# Side-chain replacements in a minibinder against FlgC

The site on FlgC, a flagellar basal-body rod protein from Gammaproteobacteria, poses a problem of mixed chemistry. Its helices display methionines, leucines and a tyrosine among serines, amides and charged groups, so a binder has to cover greasy surface while accommodating the polar groups beside it.

Target sequence: MSLFDAIGVAATSLDAQSQRLNTISSNLANANAVSSSAEETYRAQYPVFETMLNDLTTGNGADGVAGVRVTGIAQSELPAVREYVPTHPLADDEGFIYRPAINSVEEMANMMEASRSYQDSIEAMNTAKQLILRTLTLGR

Starting design, a helical minibinder of 69 residues: LDELLRKLSGYMKELMRLMGKYLKIAASGDDSGDARRKMRMYIKEAREVVAELVKTLAEFLRENRRRNS

In silico complex, binder last:
């Protein structure tokens, strides 16, 4: 693996983790958004990743993995949580309100985990940069 | 690249600090209006940090691609 390949992998990881952080922050902001119907209730979002492949000359598949990228944002399939609160202004005719299927503490923990992974990628990029500089200094 | 990595590291440090404060309140069990207001504030600030981080990285990647072409 060349030094430029290492920087490329770290950059794609940083981009993917940035999108992961963005979706987690949106989920946290909406975790308490009550709705009158399950269809209108906020659904957790998460990035969809795709493996990036190298040049066709390395088209053996496994040799072609050069990183990942975010191809889109998908919504959770988890259904809204129904709660009986007939006195709530948004309660439906049967007295139910609907909440997103999001655990705020769990999402916050996920954000911290994503942040640690992001920091690891930053450190990897720093290491690659230092190796490039040392190569230029030593191998002239 | 040095400036990028410094900025990203700074953003991540601030984000982890904000999330730590949020989780400390959550773990304390404090359910007061003041606690909920603080938790919403930390989420808002965290979103702002994430937005800056995404913007900064996107600009770097775009510029790096241009240099390689």
């Amino acid at each position: 693996m060349s030094l430029f390949d290492a920087i490329g992998v770290a950059a794609t990881s940083l981009d993917a983790q940035s999108q992961r952080l963005n979706t987690i922050s949106s989920n946290l902001a909406n975790a308490n958004a009550v709705s009158s119907s399950a269809e209108e209730t906020y659904r957790a979002q998460y990035p969809v990743f795709e493996t990036m492949l190298n040049d066709l000359t390395t088209g053996n598949g496994a040799d072609g993995v050069a990183g990942v990228r975010v191809t889109g944002i998908a919504q959770s399939e988890l259904p809204a949580v129904r709660e009986y609160v007939p006195t709530h202004p948004l309660a439906d005719d049967e007295g139910f309100i609907y909440r997103p299927a999001i655990n705020s503490v769990e999402e916050m923990a996920n954000m911290m985990e994503a942040s640690r992974s992001y920091q690891d990628s930053i450190e990897a990029m720093n290491t690659a940069k230092q190796l490039i500089l040392r190569t230029l200094t030593l191998g002239r | 690249l040095d400036e990028l990595l410094r900025k990203l590291s700074g953003y991540m440090k601030e984000l982890m600090r904000l999330m730590g404060k949020y989780l400390k309140i959550a773990a304390s069990g404090d359910d007061s209006g003041d606690a909920r207001r603080k938790m919403r504030m930390y989420i808002k600030e965290a979103r702002e940090v994430v937005a800056e981080l995404v913007k900064t990285l996107a600009e770097f990647l775009r510029e790096n691609r241009r240099r390689n072409s």

All structures and effects on binding described here were computed by prediction, and none was measured. Each variant was made from the best design so far and compared with it.

## M12L

Replacing M12 in the binder's first helix with leucine left predicted binding about the same. Neither version could be placed reliably on the target, so there were no contacts to compare, and methionine stayed.

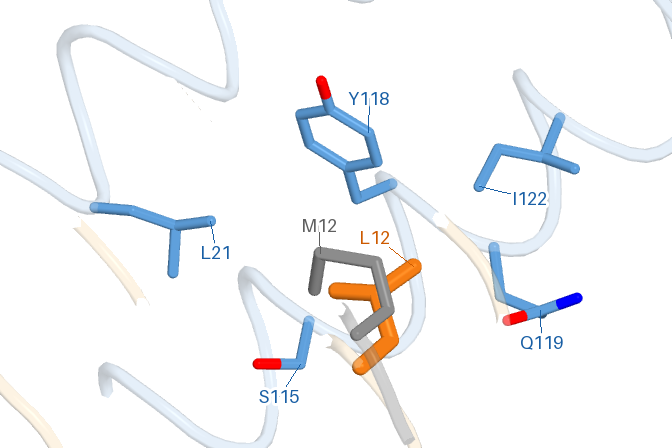
M12L near target L21, S115 and Y118, with the old side chain in gray, the new one in orange and target residues in blue. Only one of the repeated predictions is pictured each time, with dashes for its possible hydrogen bonds; the text goes by what most predictions agree on, which may be fewer bonds.

## L1E

L1E, in the loop at the binder's N terminus, ranked worse. It exchanged a hydrophobic side chain for an acid, but the binding geometry remained uncertain and offered no explanation.

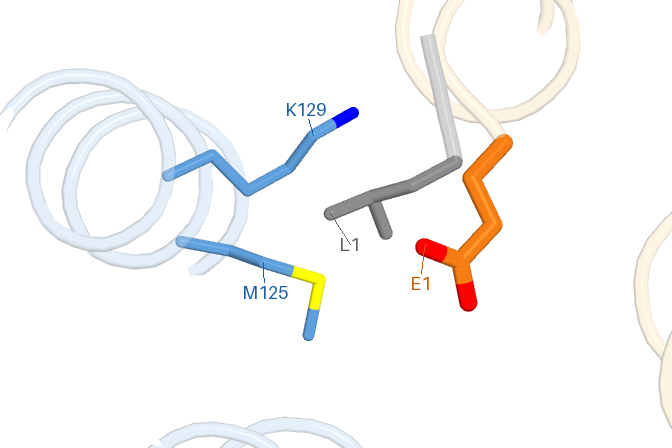
L1E with target M125 and K129.

## L57D and L61Q

Together, L57D and L61Q in the second helix were predicted to strengthen binding greatly. The binder now took up a well-defined position. Its D57 lay against target S18 and hydrogen-bonded to target Y118, despite the like charge of target D15 nearby. Binder Q61 rested on D15 and hydrogen-bonded to the backbone of target A11.

Leucine side chains cannot make these bonds, so the polar pair plausibly fixed the helix in register, although their separate shares were unknown. Both replacements were carried forward.

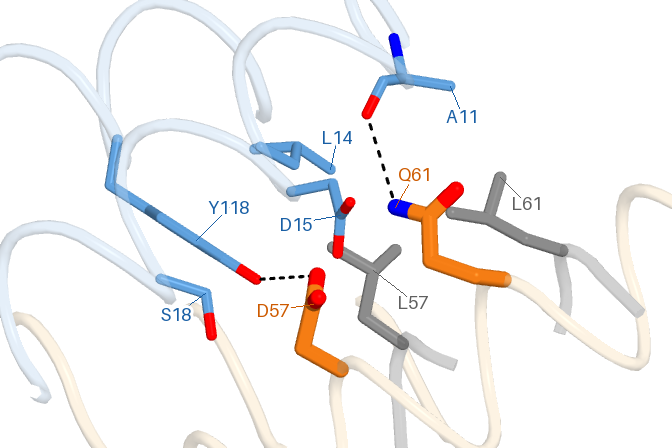
L57D and L61Q with target A11, D15, S18 and Y118.

## M19S

M19S, in the first helix, came out ahead in the prediction. The methionine had touched target M108, M111 and M112, and serine kept M108 and M112. Elsewhere, binder M16 reached target R116 and binder L23 reached target V105 and M108, while binder V50 lost target M111.

A smaller residue facing this bulky methionine cluster may have let the helix settle more snugly. S19 became part of the best design so far.

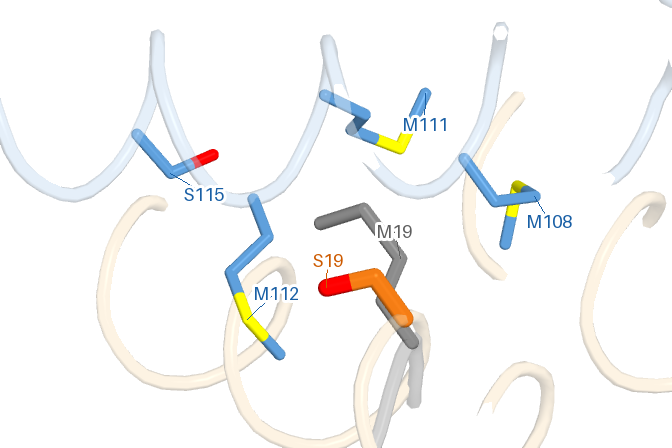
M19S beside target M108, M111 and M112.

## D2E and D57P

With D2E in the first helix and D57P in the second, predicted binding was far weaker. Binder D2 had formed a salt bridge with target K129, and D57 a hydrogen bond with target Y118, but the variant had no reliable placement. Glutamate preserves the charge whereas proline disrupts helices, making D57P the likelier cause, though neither was tested alone.

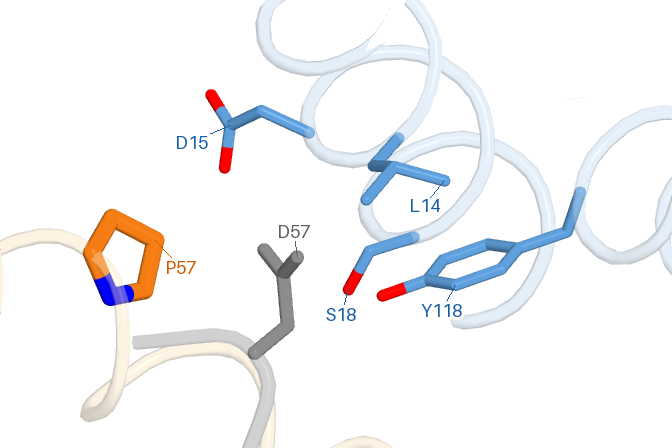
D57P laid onto the earlier design's pose, with target D15, S18 and Y118.

## L53H

The second-helix replacement L53H ranked about level with the best design so far. Leucine had contacted target S18 and L21. Histidine gave up L21, touched target Y118 and hydrogen-bonded to S18, as did binder D57. The polar gains may have offset the lost hydrophobic contact, and L53 was retained.

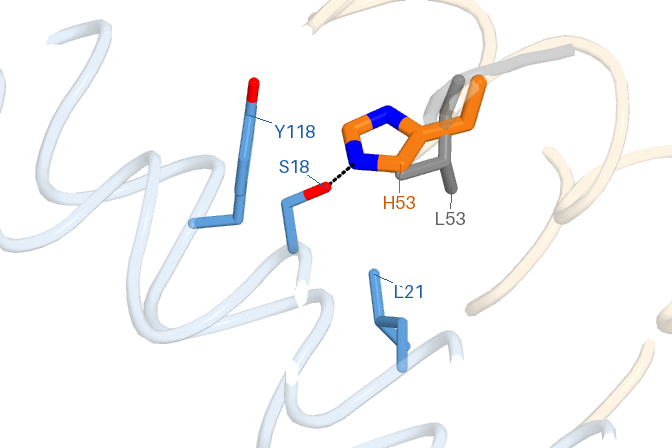
L53H among target S18, L21 and Y118.

## A46G

A46G, also in the second helix, was expected to hurt binding badly. The alanine methyl had rested on target M111, whereas glycine only grazed target S18 and Y118 in a different binding arrangement. Losing the methyl probably cost both a close hydrophobic fit and some helix stability.

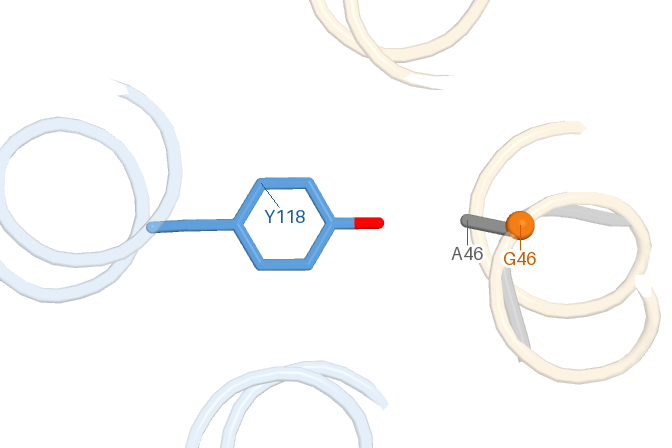
A46G near target Y118, with the old binder laid onto the new pose.

## L8P

Putting proline in place of L8 in the first helix weakened predicted binding. Proline still touched target Y118, and binder L53 gained contact with that ring. However, L53 lost target L21, binder S19 lost target M108, and binder D57 lost its hydrogen bond to Y118. These scattered changes suggest that a distorted helix disturbed the wider fit.

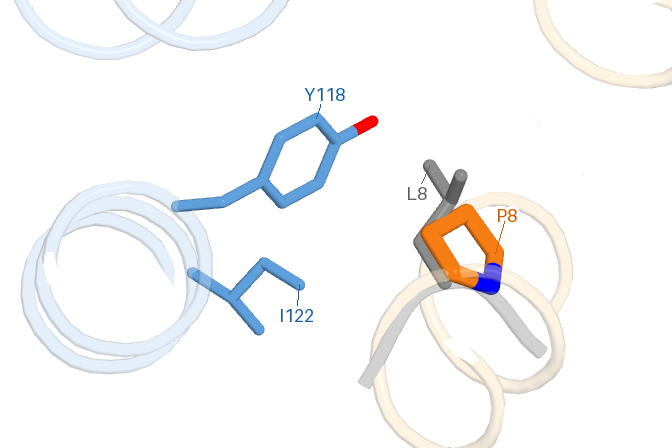
L8P with target Y118 and I122.

## N64Y

N64Y, late in the second helix, came out far behind in the prediction. Asparagine had only brushed target A11, while tyrosine met target F4 with the binder docked differently. The original arrangement may have had no suitable place for a ring tipped with a hydroxyl.

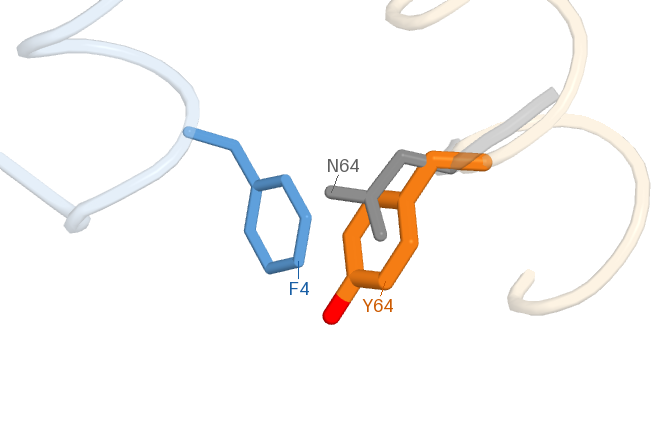
N64Y near target F4, with the old binder superimposed on the new pose.

## D57M

The D57M variant ranked far worse. The aspartate's contacts with target S18 and Y118 gave way to a methionine contact with target I7 in another binding orientation. Removing the like charge near target D15 might have seemed attractive, but any relief was apparently outweighed by the loss of a polar anchor.

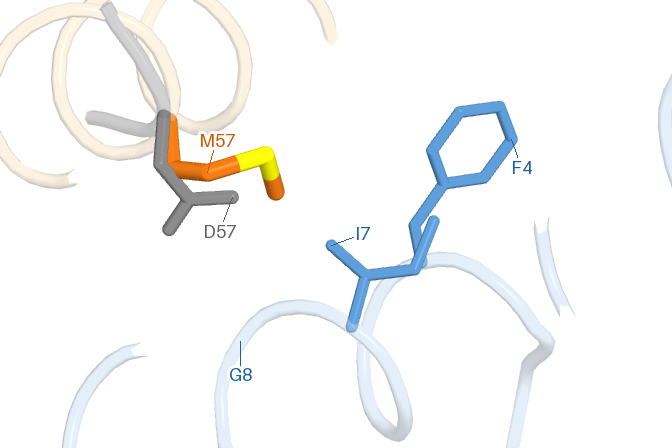
D57M with target F4, I7 and G8, the old binder overlaid on the new pose.

## L8V

Shortening binder L8 to valine was predicted to weaken binding. Valine kept target Y118 and added target I122, and binder F60 gained target A11, yet the hydrogen bond from binder D57 to Y118 disappeared. Proline had cost the same bond. Both residues suit helices less well than leucine, which may have supported the geometry around the target tyrosine.

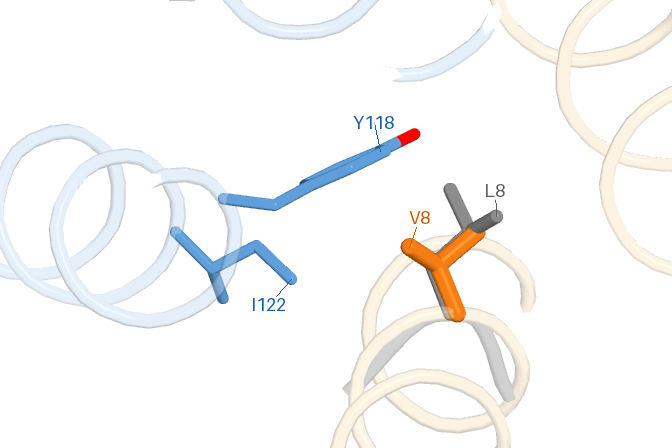
L8V beside target Y118 and I122.

## E48K and D57N

Combining E48K and D57N in the second helix made predicted binding far weaker. Position 48 had no persistent target contact with either charge. The binder docked differently, with N57 against target A11 instead of S18 and Y118. That pointed toward position 57, although this pair could not settle the matter.

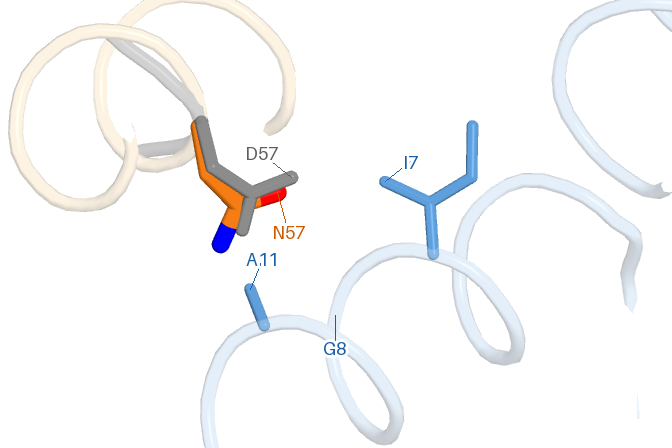
D57N from the paired variant with target I7, G8 and A11, the old binder laid onto the new pose.

## D57N

On its own, D57N also ranked far worse. Asparagine again lay against target A11 in a changed arrangement, so E48K was not needed for the loss. Asparagine is close to aspartate in size and can hydrogen-bond, which suggests that the carboxylate itself mattered, perhaps as a better acceptor for the hydroxyl of target Y118.

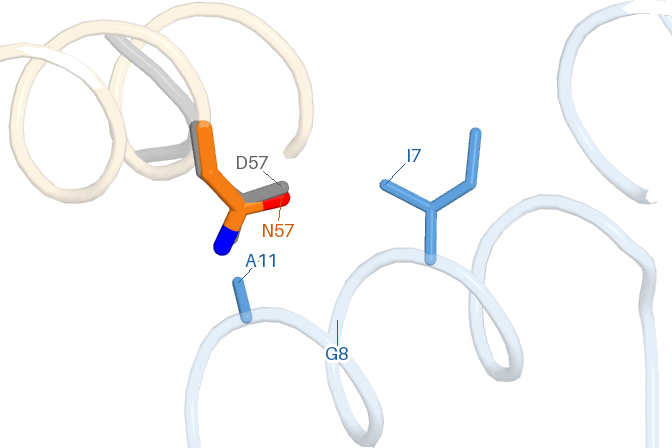
D57N alone with target I7, G8 and A11, the old binder laid onto the new pose.

## K13R and F60D

K13R in the first helix and F60D in the second were together expected to hurt binding severely. Binder K13 had made only glancing contact with target Q119, while F60 had covered target L14 and M125. The variant had no dependable docking. An acid facing that hydrophobic patch seems the greater liability, but the effects were not separated.

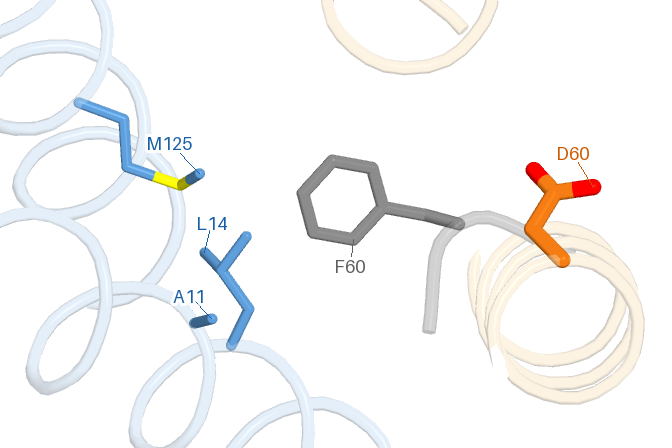
F60D placed on the earlier design's pose, with target A11, L14 and M125.

## I43Y and V50A

The second-helix pair I43Y and V50A fell far behind in the prediction. Binder I43 had fitted against target L28 and M108, and V50 against target L21 and S25. Afterward the binder could not be positioned with confidence. Crowding by tyrosine, a gap left by alanine, or both could account for this.

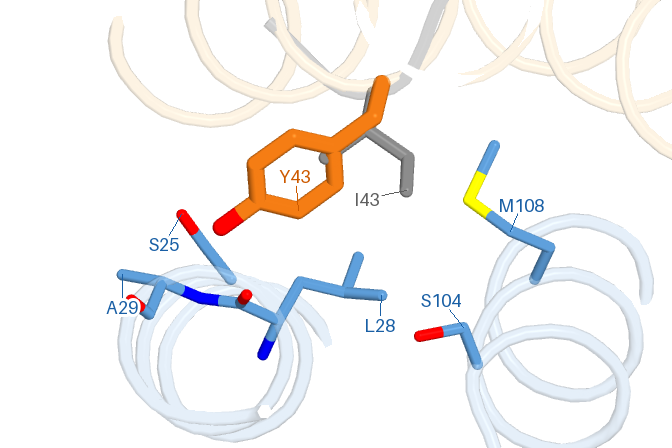
I43Y placed on the earlier design's pose, with target S25, L28 and M108.

## R47Y and D57Y

Tyrosines replacing both R47 and D57 in the second helix were predicted to weaken binding sharply. Arginine had hydrogen-bonded to the side chain and backbone of target S25 and touched target A29. The binder shifted, bringing Y47 to target S18 and Q19, and Y57 to target I7 and G8. Binder V50, L53 and F60 lost target L21, S18 and L14, respectively. Losing either polar anchor could have caused the slip.

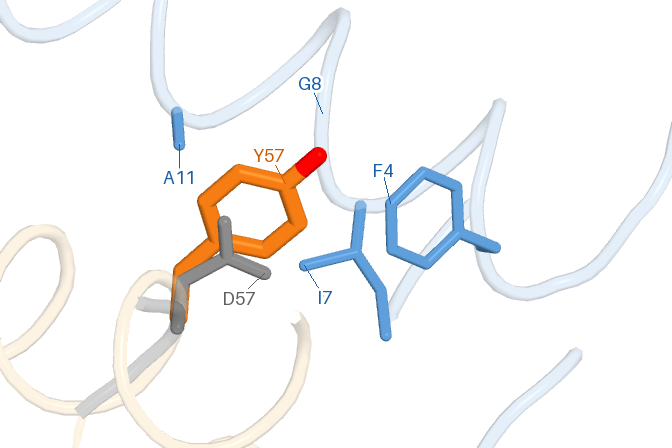
D57Y with target F4, I7, G8 and A11, the old binder overlaid on the new pose.

## Y22F and R47A

A variant with Y22F in the first helix and R47A in the second ranked far worse. Binder Y22 had lain against target S104, V105 and M108. In the rearranged complex, F22 met target L21, S115 and Y118, while A47 scarcely reached target S18 and N22. Losing the arginine's bonds to target S25 is a plausible cause, but the missing tyrosine hydroxyl may also have contributed.

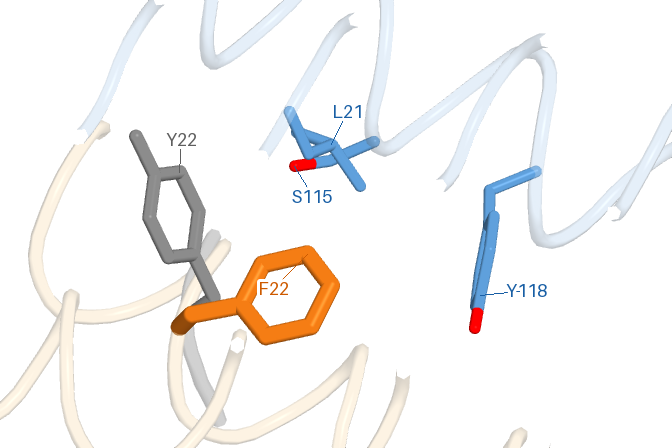
Y22F with target L21, S115 and Y118, the old binder superimposed on the new pose.

## N64F

With N64F, predicted binding was stronger. Where asparagine had skimmed target A11, phenylalanine nestled against target I7, G8, A11 and M125. The small glycine and alanine probably left room for a ring between larger hydrophobic neighbors. Tyrosine had fared very differently, perhaps because its hydroxyl would be crowded or lack a partner there. F64 was carried forward.

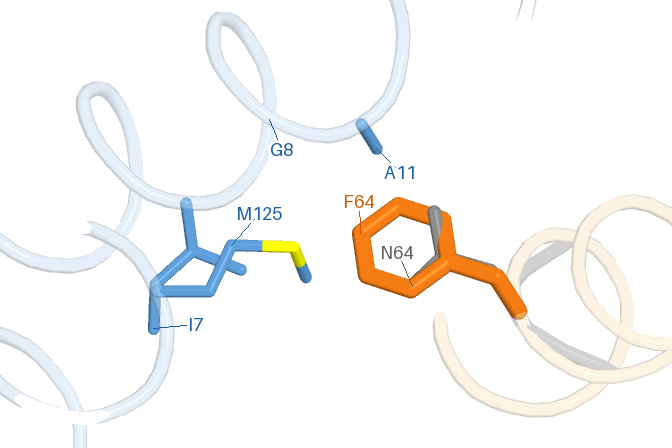
N64F among target I7, G8, A11 and M125.

## S19F and D57F

S19F and D57F together came out far behind in the prediction. Binder S19 had sat against target M108 and M112, and D57 had bonded to target Y118, but no trustworthy complex emerged for the variant. Restored bulk at 19 and the missing carboxylate at 57 were both plausible causes, given the earlier single replacements.

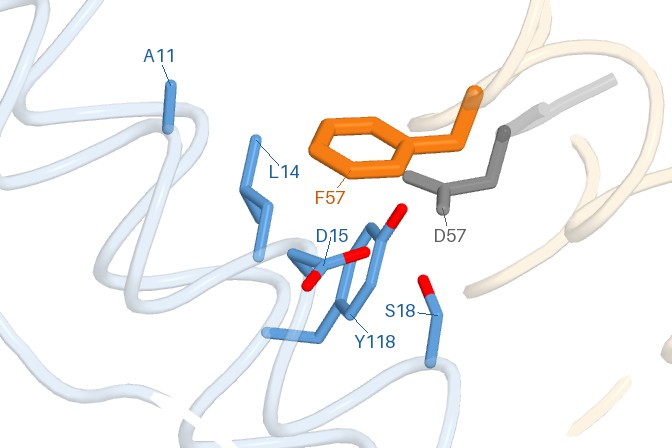
D57F with target L14, D15, S18 and Y118.

## L57D, L61Q, M19S and N64F together

The best design overall carried these four replacements. It ranked far better than the start, and its interface was predicted with confidence.

Final sequence: LDELLRKLSGYMKELMRLSGKYLKIAASGDDSGDARRKMRMYIKEAREVVAELVKTDAEFQREFRRRNS

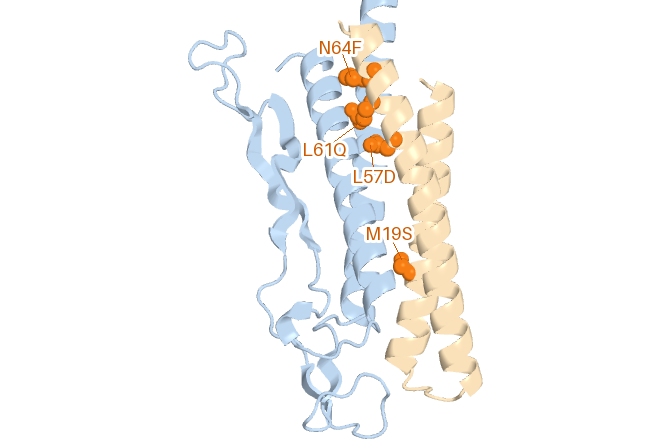
The whole final complex, with the target in pale blue, the binder in pale orange and side chains that differ from the start as orange spheres.

Against this target, the predictions favor a hydrophobic face held in register by polar contacts. The clearest preference is for aspartate at binder position 57, bonded to target Y118. Glutamine at 61, arginine at 47 and aspartate at 2 link to target A11, S25 and K129, respectively, although each was changed only alongside another residue.

Elsewhere on the binder, the predictions favor phenylalanine at 64, leucine at 8, alanine at 46 and a small serine at 19 facing the target's methionines. Binder Y22, I43, V50 and F60 also appear worth keeping, on the less direct evidence of paired replacements, while position 12 tolerates leucine and 53 tolerates histidine. The changes to avoid are loss of the carboxylate at 57, even to an amide, tyrosine at 64, and glycine or proline at the helical contact positions where they were tried.